Designing a minibinder against Streptococcus pyogenes MsrA

The target is peptide methionine sulfoxide reductase MsrA from Streptococcus pyogenes.

Target sequence: MERAIFAGGCFWCMVQPFEEQAGILSVRSGYTGGHLPNPSYEQVCAKTTGHTEAVEIIFDPEEISYKELVELYWVQTDPTDAFGQFEDRGDNYRPVIYYTTERQKEIAEQSKANLQASGRFDQPIVTTIEPAEPFYLAEDYHQGFYKKNPRRYAQSSAIRHQFLEENWS

Starting binder sequence: MTFEEFLEKYREIMKGMIAGGEEAEEELKEKLLALSLELKKNLSNEEFKKLAEEAKKAYRDLVNEYKKEVQ

Structure prediction before any mutation:
Amino acid sequence: MERAIFAGGCFWCMVQPFEEQAGILSVRSGYTGGHLPNPSYEQVCAKTTGHTEAVEIIFDPEEISYKELVELYWVQTDPTDAFGQFEDRGDNYRPVIYYTTERQKEIAEQSKANLQASGRFDQPIVTTIEPAEPFYLAEDYHQGFYKKNPRRYAQSSAIRHQFLEENWS
Amino acid sequence: MTFEEFLEKYREIMKGMIAGGEEAEEELKEKLLALSLELKKNLSNEEFKKLAEEAKKAYRDLVNEYKKEVQ
């Protein structure tokens, strides 16, 4: 099993696309990249911790590759958005790929370079590629939110969904 | 607007958002979105890349300043 960690804005929206893939053992919502250990959701939202909202994916690399996960990650985001993602503004929503190995770093950097060269976006790809730091699980309420509260999830994800259809299809 | 003016405006917005509460966040997130759109419109791709990096550093500096104030 291998670990992948992605920040792409609101972590409610980052679970279902990955969890539905064959070879995925778990997808968990959490906080990483900041200075405060064991933060609360409220502390992260206050933008005082340096953390991003992120997902931790445990996967079988024989069934789905890290490269495939990175490609799926791109199409969940606006990779040209430097100050957040969609209606979620601020550094706690910044887009980041957190690598756990040098091999993951190499794959992510090549994938980013390929996306930039493709001409799909006129603007630079600003998603950063950073070494993984401790990952702190979010509160149980936040785990699998799309299943627990589908109506609120649909409301909070509508703008993201529209962007994805218009810009990635 | 110049590169330095964009960065200064970003710093002021984020300073207000840090520990600012829901009302401050709602007002300031609209300003941050507007700044994002203006930035993409007015800066070269090279300047935009640099600004994204400098903005991240500016945010870290603001978080560190906040930490000092509450200690």

All structures and binding effects described here are computed, not measured.

1. The first design combines L33F, F48Y and Y59N. In the starting binder, L33 on helix 2 touches target R89. On helix 3, F48 lies against target Q123, P124 and V126, while Y59 meets target K47, G50 and D91, hydrogen-bonding to the K47 backbone. Predicted affinity is higher, and this becomes the working design. F33 stays against R89, Y48 hydrogen-bonds to the backbone of target T80 and A82, and N59 touches only D91. The added hydroxyl may suit that loop backbone, but this comparison cannot apportion the credit.

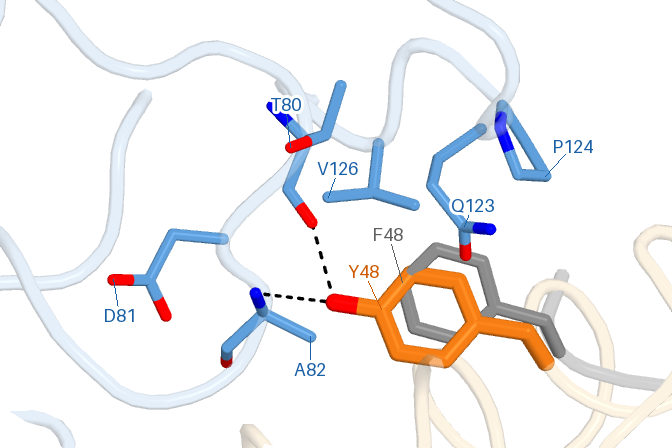
F48Y near target T80, A82, P124 and V126, with the old side chain gray, the new one orange and target residues blue. Each close-up shows one of several predicted models, with close polar atoms joined by dashes; some don't hold up in repeat predictions, and the text doesn't count them.

2. E25Y replaces a helix 2 glutamate that forms a salt bridge with target K47. The substitution is predicted to improve binding and is carried forward. Y25 lies along K47 and hydrogen-bonds to the backbone of target R89, while binder A19 regains a backbone hydrogen bond with target A46. Tyrosine probably fits because its ring can cover the lysine's aliphatic stem while its hydroxyl reaches the neighbouring loop.

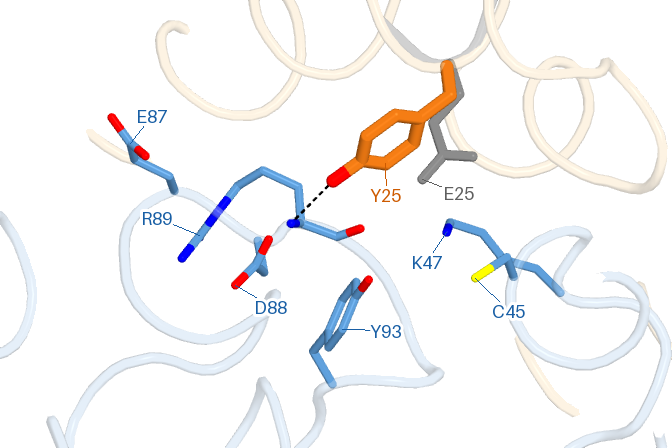
E25Y with target K47, R89 and nearby residues.

3. On helix 1, M14Y changes a methionine resting against target G90. The ranking hardly moves, so M14 stays. Y14 spreads across target K47, G90 and D91 and hydrogen-bonds to the D91 backbone, but binder I18 and A52 lose their contacts with target K47 and V126, respectively. The gains and losses may cancel.

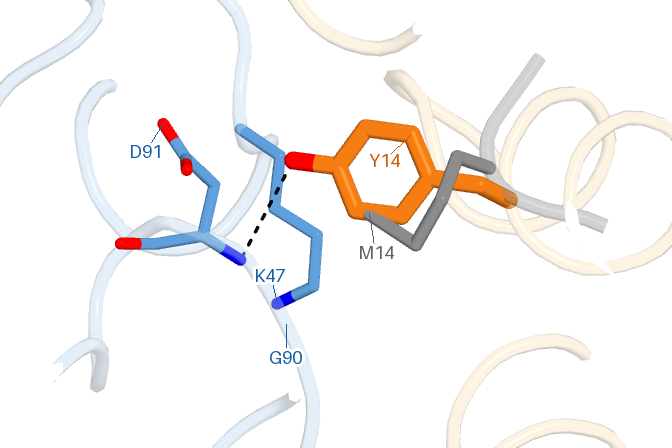
M14Y beside target K47, G90 and D91.

4. Y10F, K56Y and K67T come together. Y10 on helix 1 touches target F83. On helix 3, K56 contacts target T128 and pairs with E130, and K67 leans on target H35. Predicted binding is weaker than for the working design. F10 keeps F83, Y56 meets target R94 and hydrogen-bonds to E130, and T67 only grazes target T48. Binder R60 also comes close to R94, so repulsion may contribute, though no single substitution can be blamed.

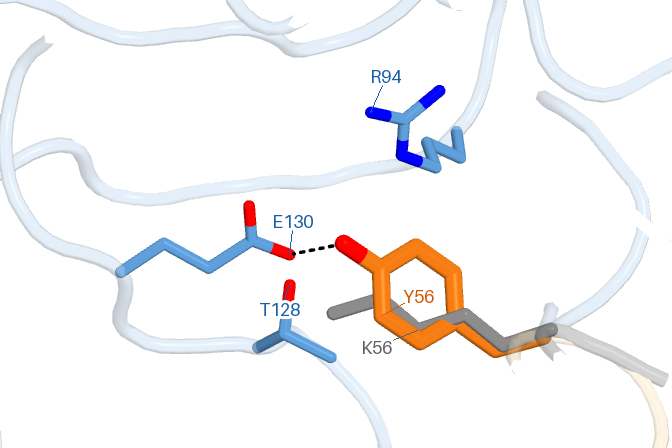
K56Y among target R94, T128 and E130.

5. S36W enlarges a helix 2 serine that just brushes target F83 and R89. With it, N45V replaces a helix 3 asparagine that touches target P124 and hydrogen-bonds to the D122 backbone. This design ranks far worse and is dropped. W36 contacts target T80, D81 and F83, while V45 keeps P124 without the hydrogen bond. The distant bond between binder A19 and target A46 also disappears, suggesting that the bulky indole may shift how the binder sits.

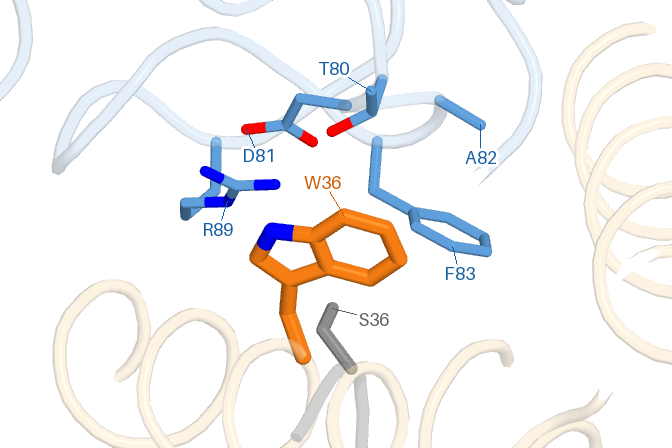
S36W with target T80, D81, F83 and R89.

6. N45D alone puts a carboxylate in place of the amide that meets target P124 and the D122 backbone. It ranks slightly lower, and the working design keeps N45. D45 still touches P124 but loses the hydrogen bond, plausibly because a charged aspartate cannot donate one to a backbone carbonyl.

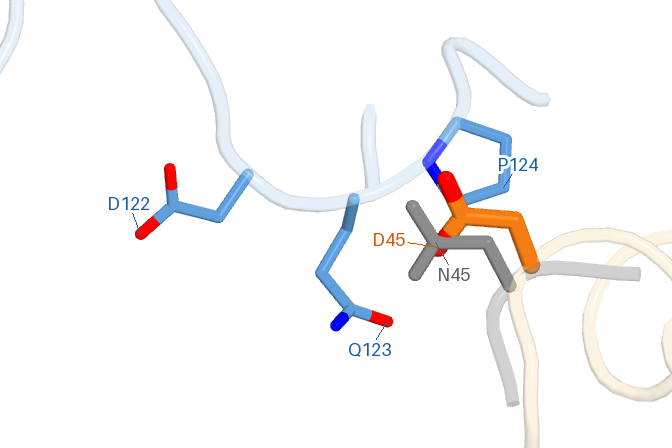
N45D beside target D122, Q123 and P124.

7. Here N45D is joined by I13V and K67Y. Binder I13, on helix 1, has no stable partner on the target, whereas N45 meets target D122 and P124, and K67 touches target H35. The combination is predicted to impair binding and is set aside. V13 stays out of contact, D45 again lacks the hydrogen bond, and Y67 leaves H35 for target T48, bonding to its backbone. The drop exceeds that of N45D alone, so one or both companions probably add a cost.

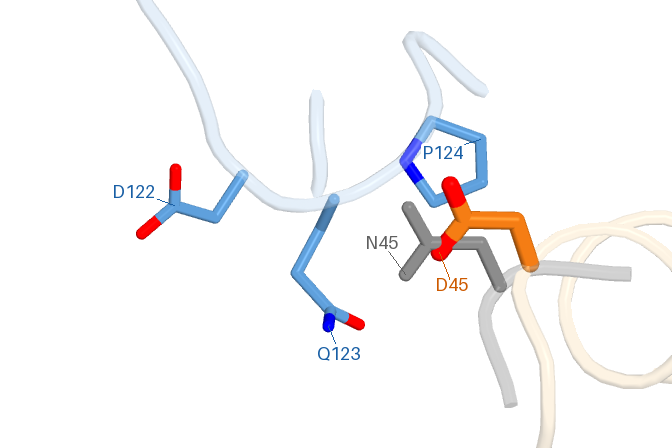
N45D and the target loop residues D122, Q123 and P124.

8. N59Y restores the starting tyrosine where the binder's asparagine now hydrogen-bonds to target D91. Predicted affinity is lower, so N59 remains. Y59 recovers its bond to the target K47 backbone and touches D91 without bonding to it, while binder L51 and A52 lose target F83 and V126. This isolated reversal supports asparagine here, perhaps because a compact polar group lets helix 3 settle more closely.

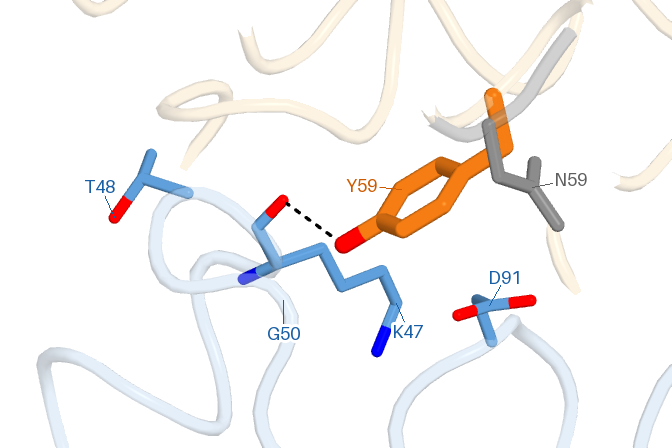
N59Y with target K47, T48, G50 and D91.

9. K56S and Y66S shorten two helix 3 side chains, the first contacting target T128 and E130, the second target T48. The pair ranks worse than the working design. S56 makes no lasting contact, S66 still reaches T48, and binder A19, L51 and A52 lose target contacts. Removing so much side-chain surface may loosen the helix's fit, though either substitution could be responsible.

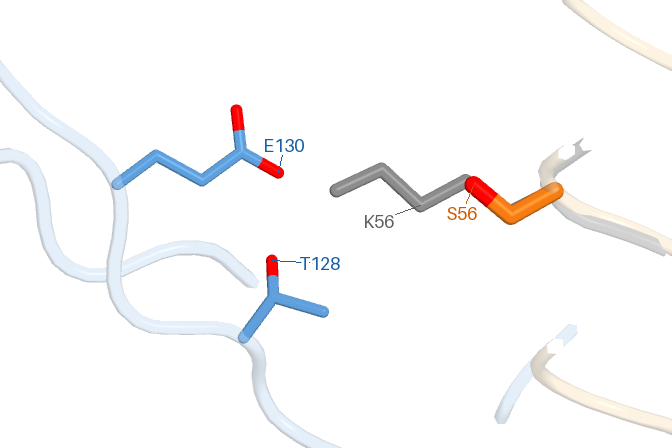
K56S near target T128 and E130.

10. I18W alters a helix 1 residue touching target K47, and L32E a helix 2 leucine lying against target F83 and R89. Predicted binding is weaker, and neither is kept. W18 covers target K47 and T48 and bonds to the K47 backbone, while E32 forms a salt bridge with R89 but gives up F83. Placing a charge beside that aromatic ring may cost more than the salt bridge returns, although the tryptophan's bulk could also matter.

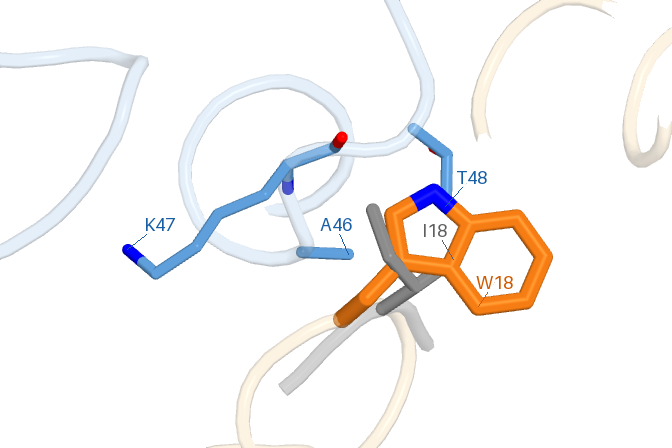
I18W beside target A46, K47 and T48.

11. Y48K removes the binder tyrosine that touches target F83 and P124 and bonds to the T80 and A82 backbone. Predicted affinity is about the same, and Y48 is retained. K48 runs along target Q123 and P124, hydrogen-bonding to Q123. The tyrosine's particular bonds thus seem replaceable by those of another long side chain with a polar tip.

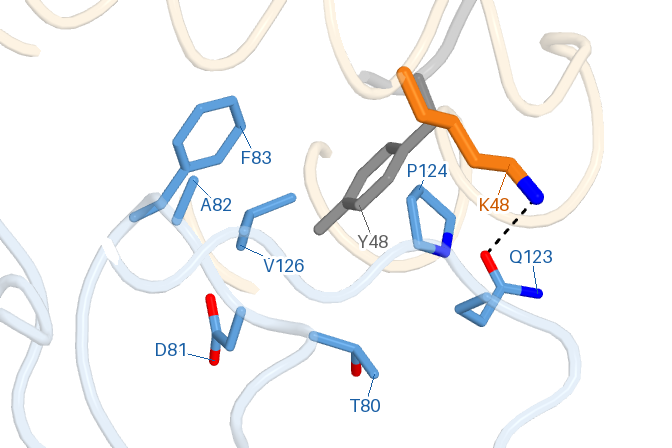
Y48K among target T80, A82, F83, Q123 and P124.

12. L39I changes a helix 2 leucine in contact with target F83, and K57A trims a helix 3 lysine with no consistent target partner. The result ranks slightly higher and becomes the working design. I39 still touches F83, and A57 remains out of contact. The contacts do not explain this small gain or show which substitution supplies it.

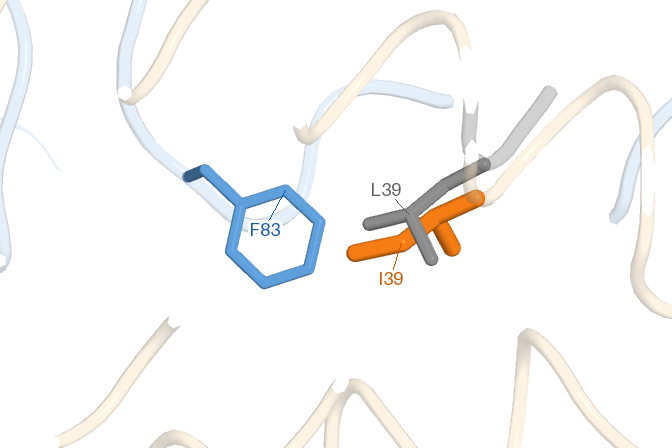
L39I next to target F83.

13. A55I enlarges a helix 3 alanine that only skims target F83. Predicted binding is essentially unchanged, so the alanine stays. I55 rests against target A82 and F83, but binder V63 loses target T48. Extra hydrophobic contact here may be offset farther along the helix.

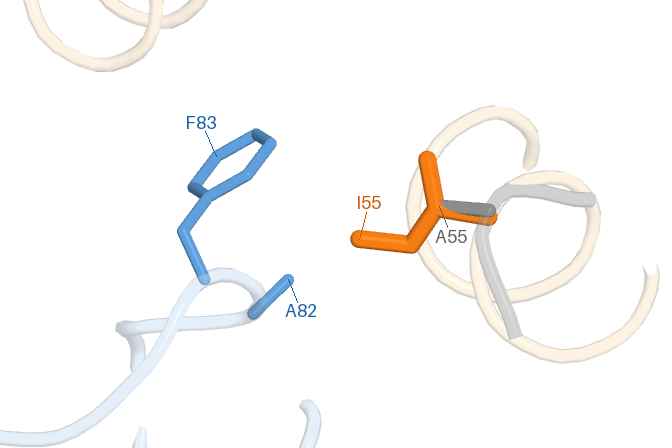
A55I with target A82 and F83.

14. Y10M and K56H replace the binder's tyrosine against target F83 and its lysine paired with target E130. The design ranks about level with the working design and is not adopted. M10 maintains the F83 contact, while H56 turns to target F83 and R94 and bonds to the A82 backbone. Both positions appear adaptable, unless opposing effects are masking each other.

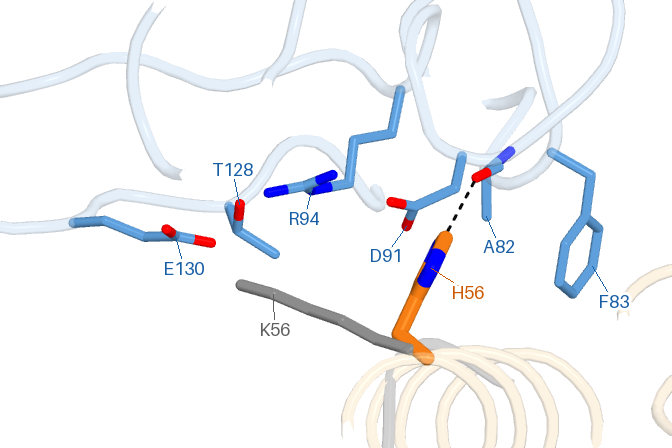
K56H among target A82, F83, R94 and E130.

15. K56E reverses the charge on the binder's side of the salt bridge with target E130. There is little change in predicted affinity, and K56 is kept. E56 sits near the like-charged E130, and binder K40 loses its hydrogen bonding to target T80. These contacts look unfavourable and do not explain the tolerance. The salt bridge probably contributes little, so its loss is unlikely by itself to account for designs 4 and 9.

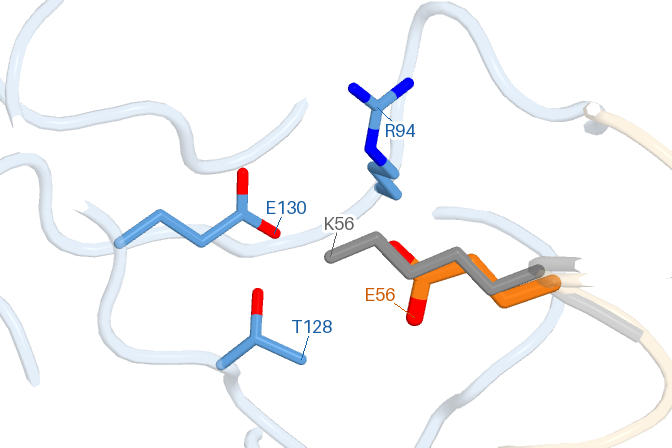
K56E near target R94, T128 and E130.

The best overall is design 12, carrying E25Y, L33F, L39I, F48Y, K57A and Y59N. It ranks far better than the start, and its interface is predicted with confidence.

Final binder sequence: MTFEEFLEKYREIMKGMIAGGEEAYEELKEKLFALSLEIKKNLSNEEYKKLAEEAKAANRDLVNEYKKEVQ

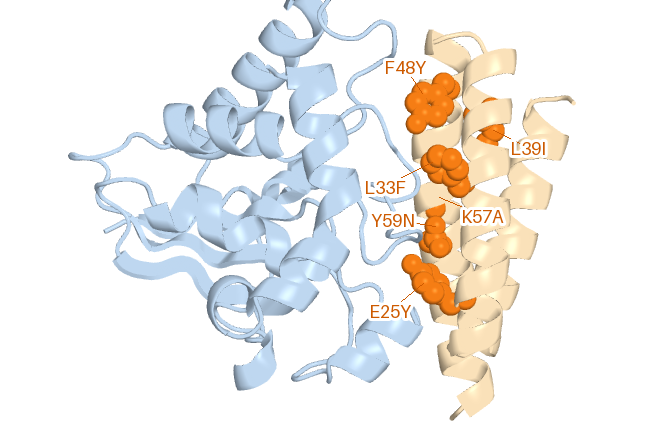
The final complex, with the target pale blue, the binder pale orange and side chains that differ from the start as orange spheres.

Against this loop-rich site, the predictions favor a binder that surrounds target F83 with largely hydrophobic side chains, here Y10, L32, I39 and Y48. Binder M17 and I18 cover target K47, and binder K29, L32 and F33 line target R89. The clearest preferences on the binder are tyrosine at 25, bridging the target's K47 and R89 loops, and compact asparagine over tyrosine at 59, facing target D91. Position 45 mildly prefers a hydrogen-bond donor for the target D122 backbone, while position 48 accepts tyrosine or lysine alongside target P124.

The predictions give little reward for extra bulk at binder positions 14 or 55, or for a positive charge at 56. They disfavor S36W with N45V most strongly, and also I18W with L32E and the tested combinations that replace Y66 or K67, although those warnings apply to groups of substitutions rather than to any single one.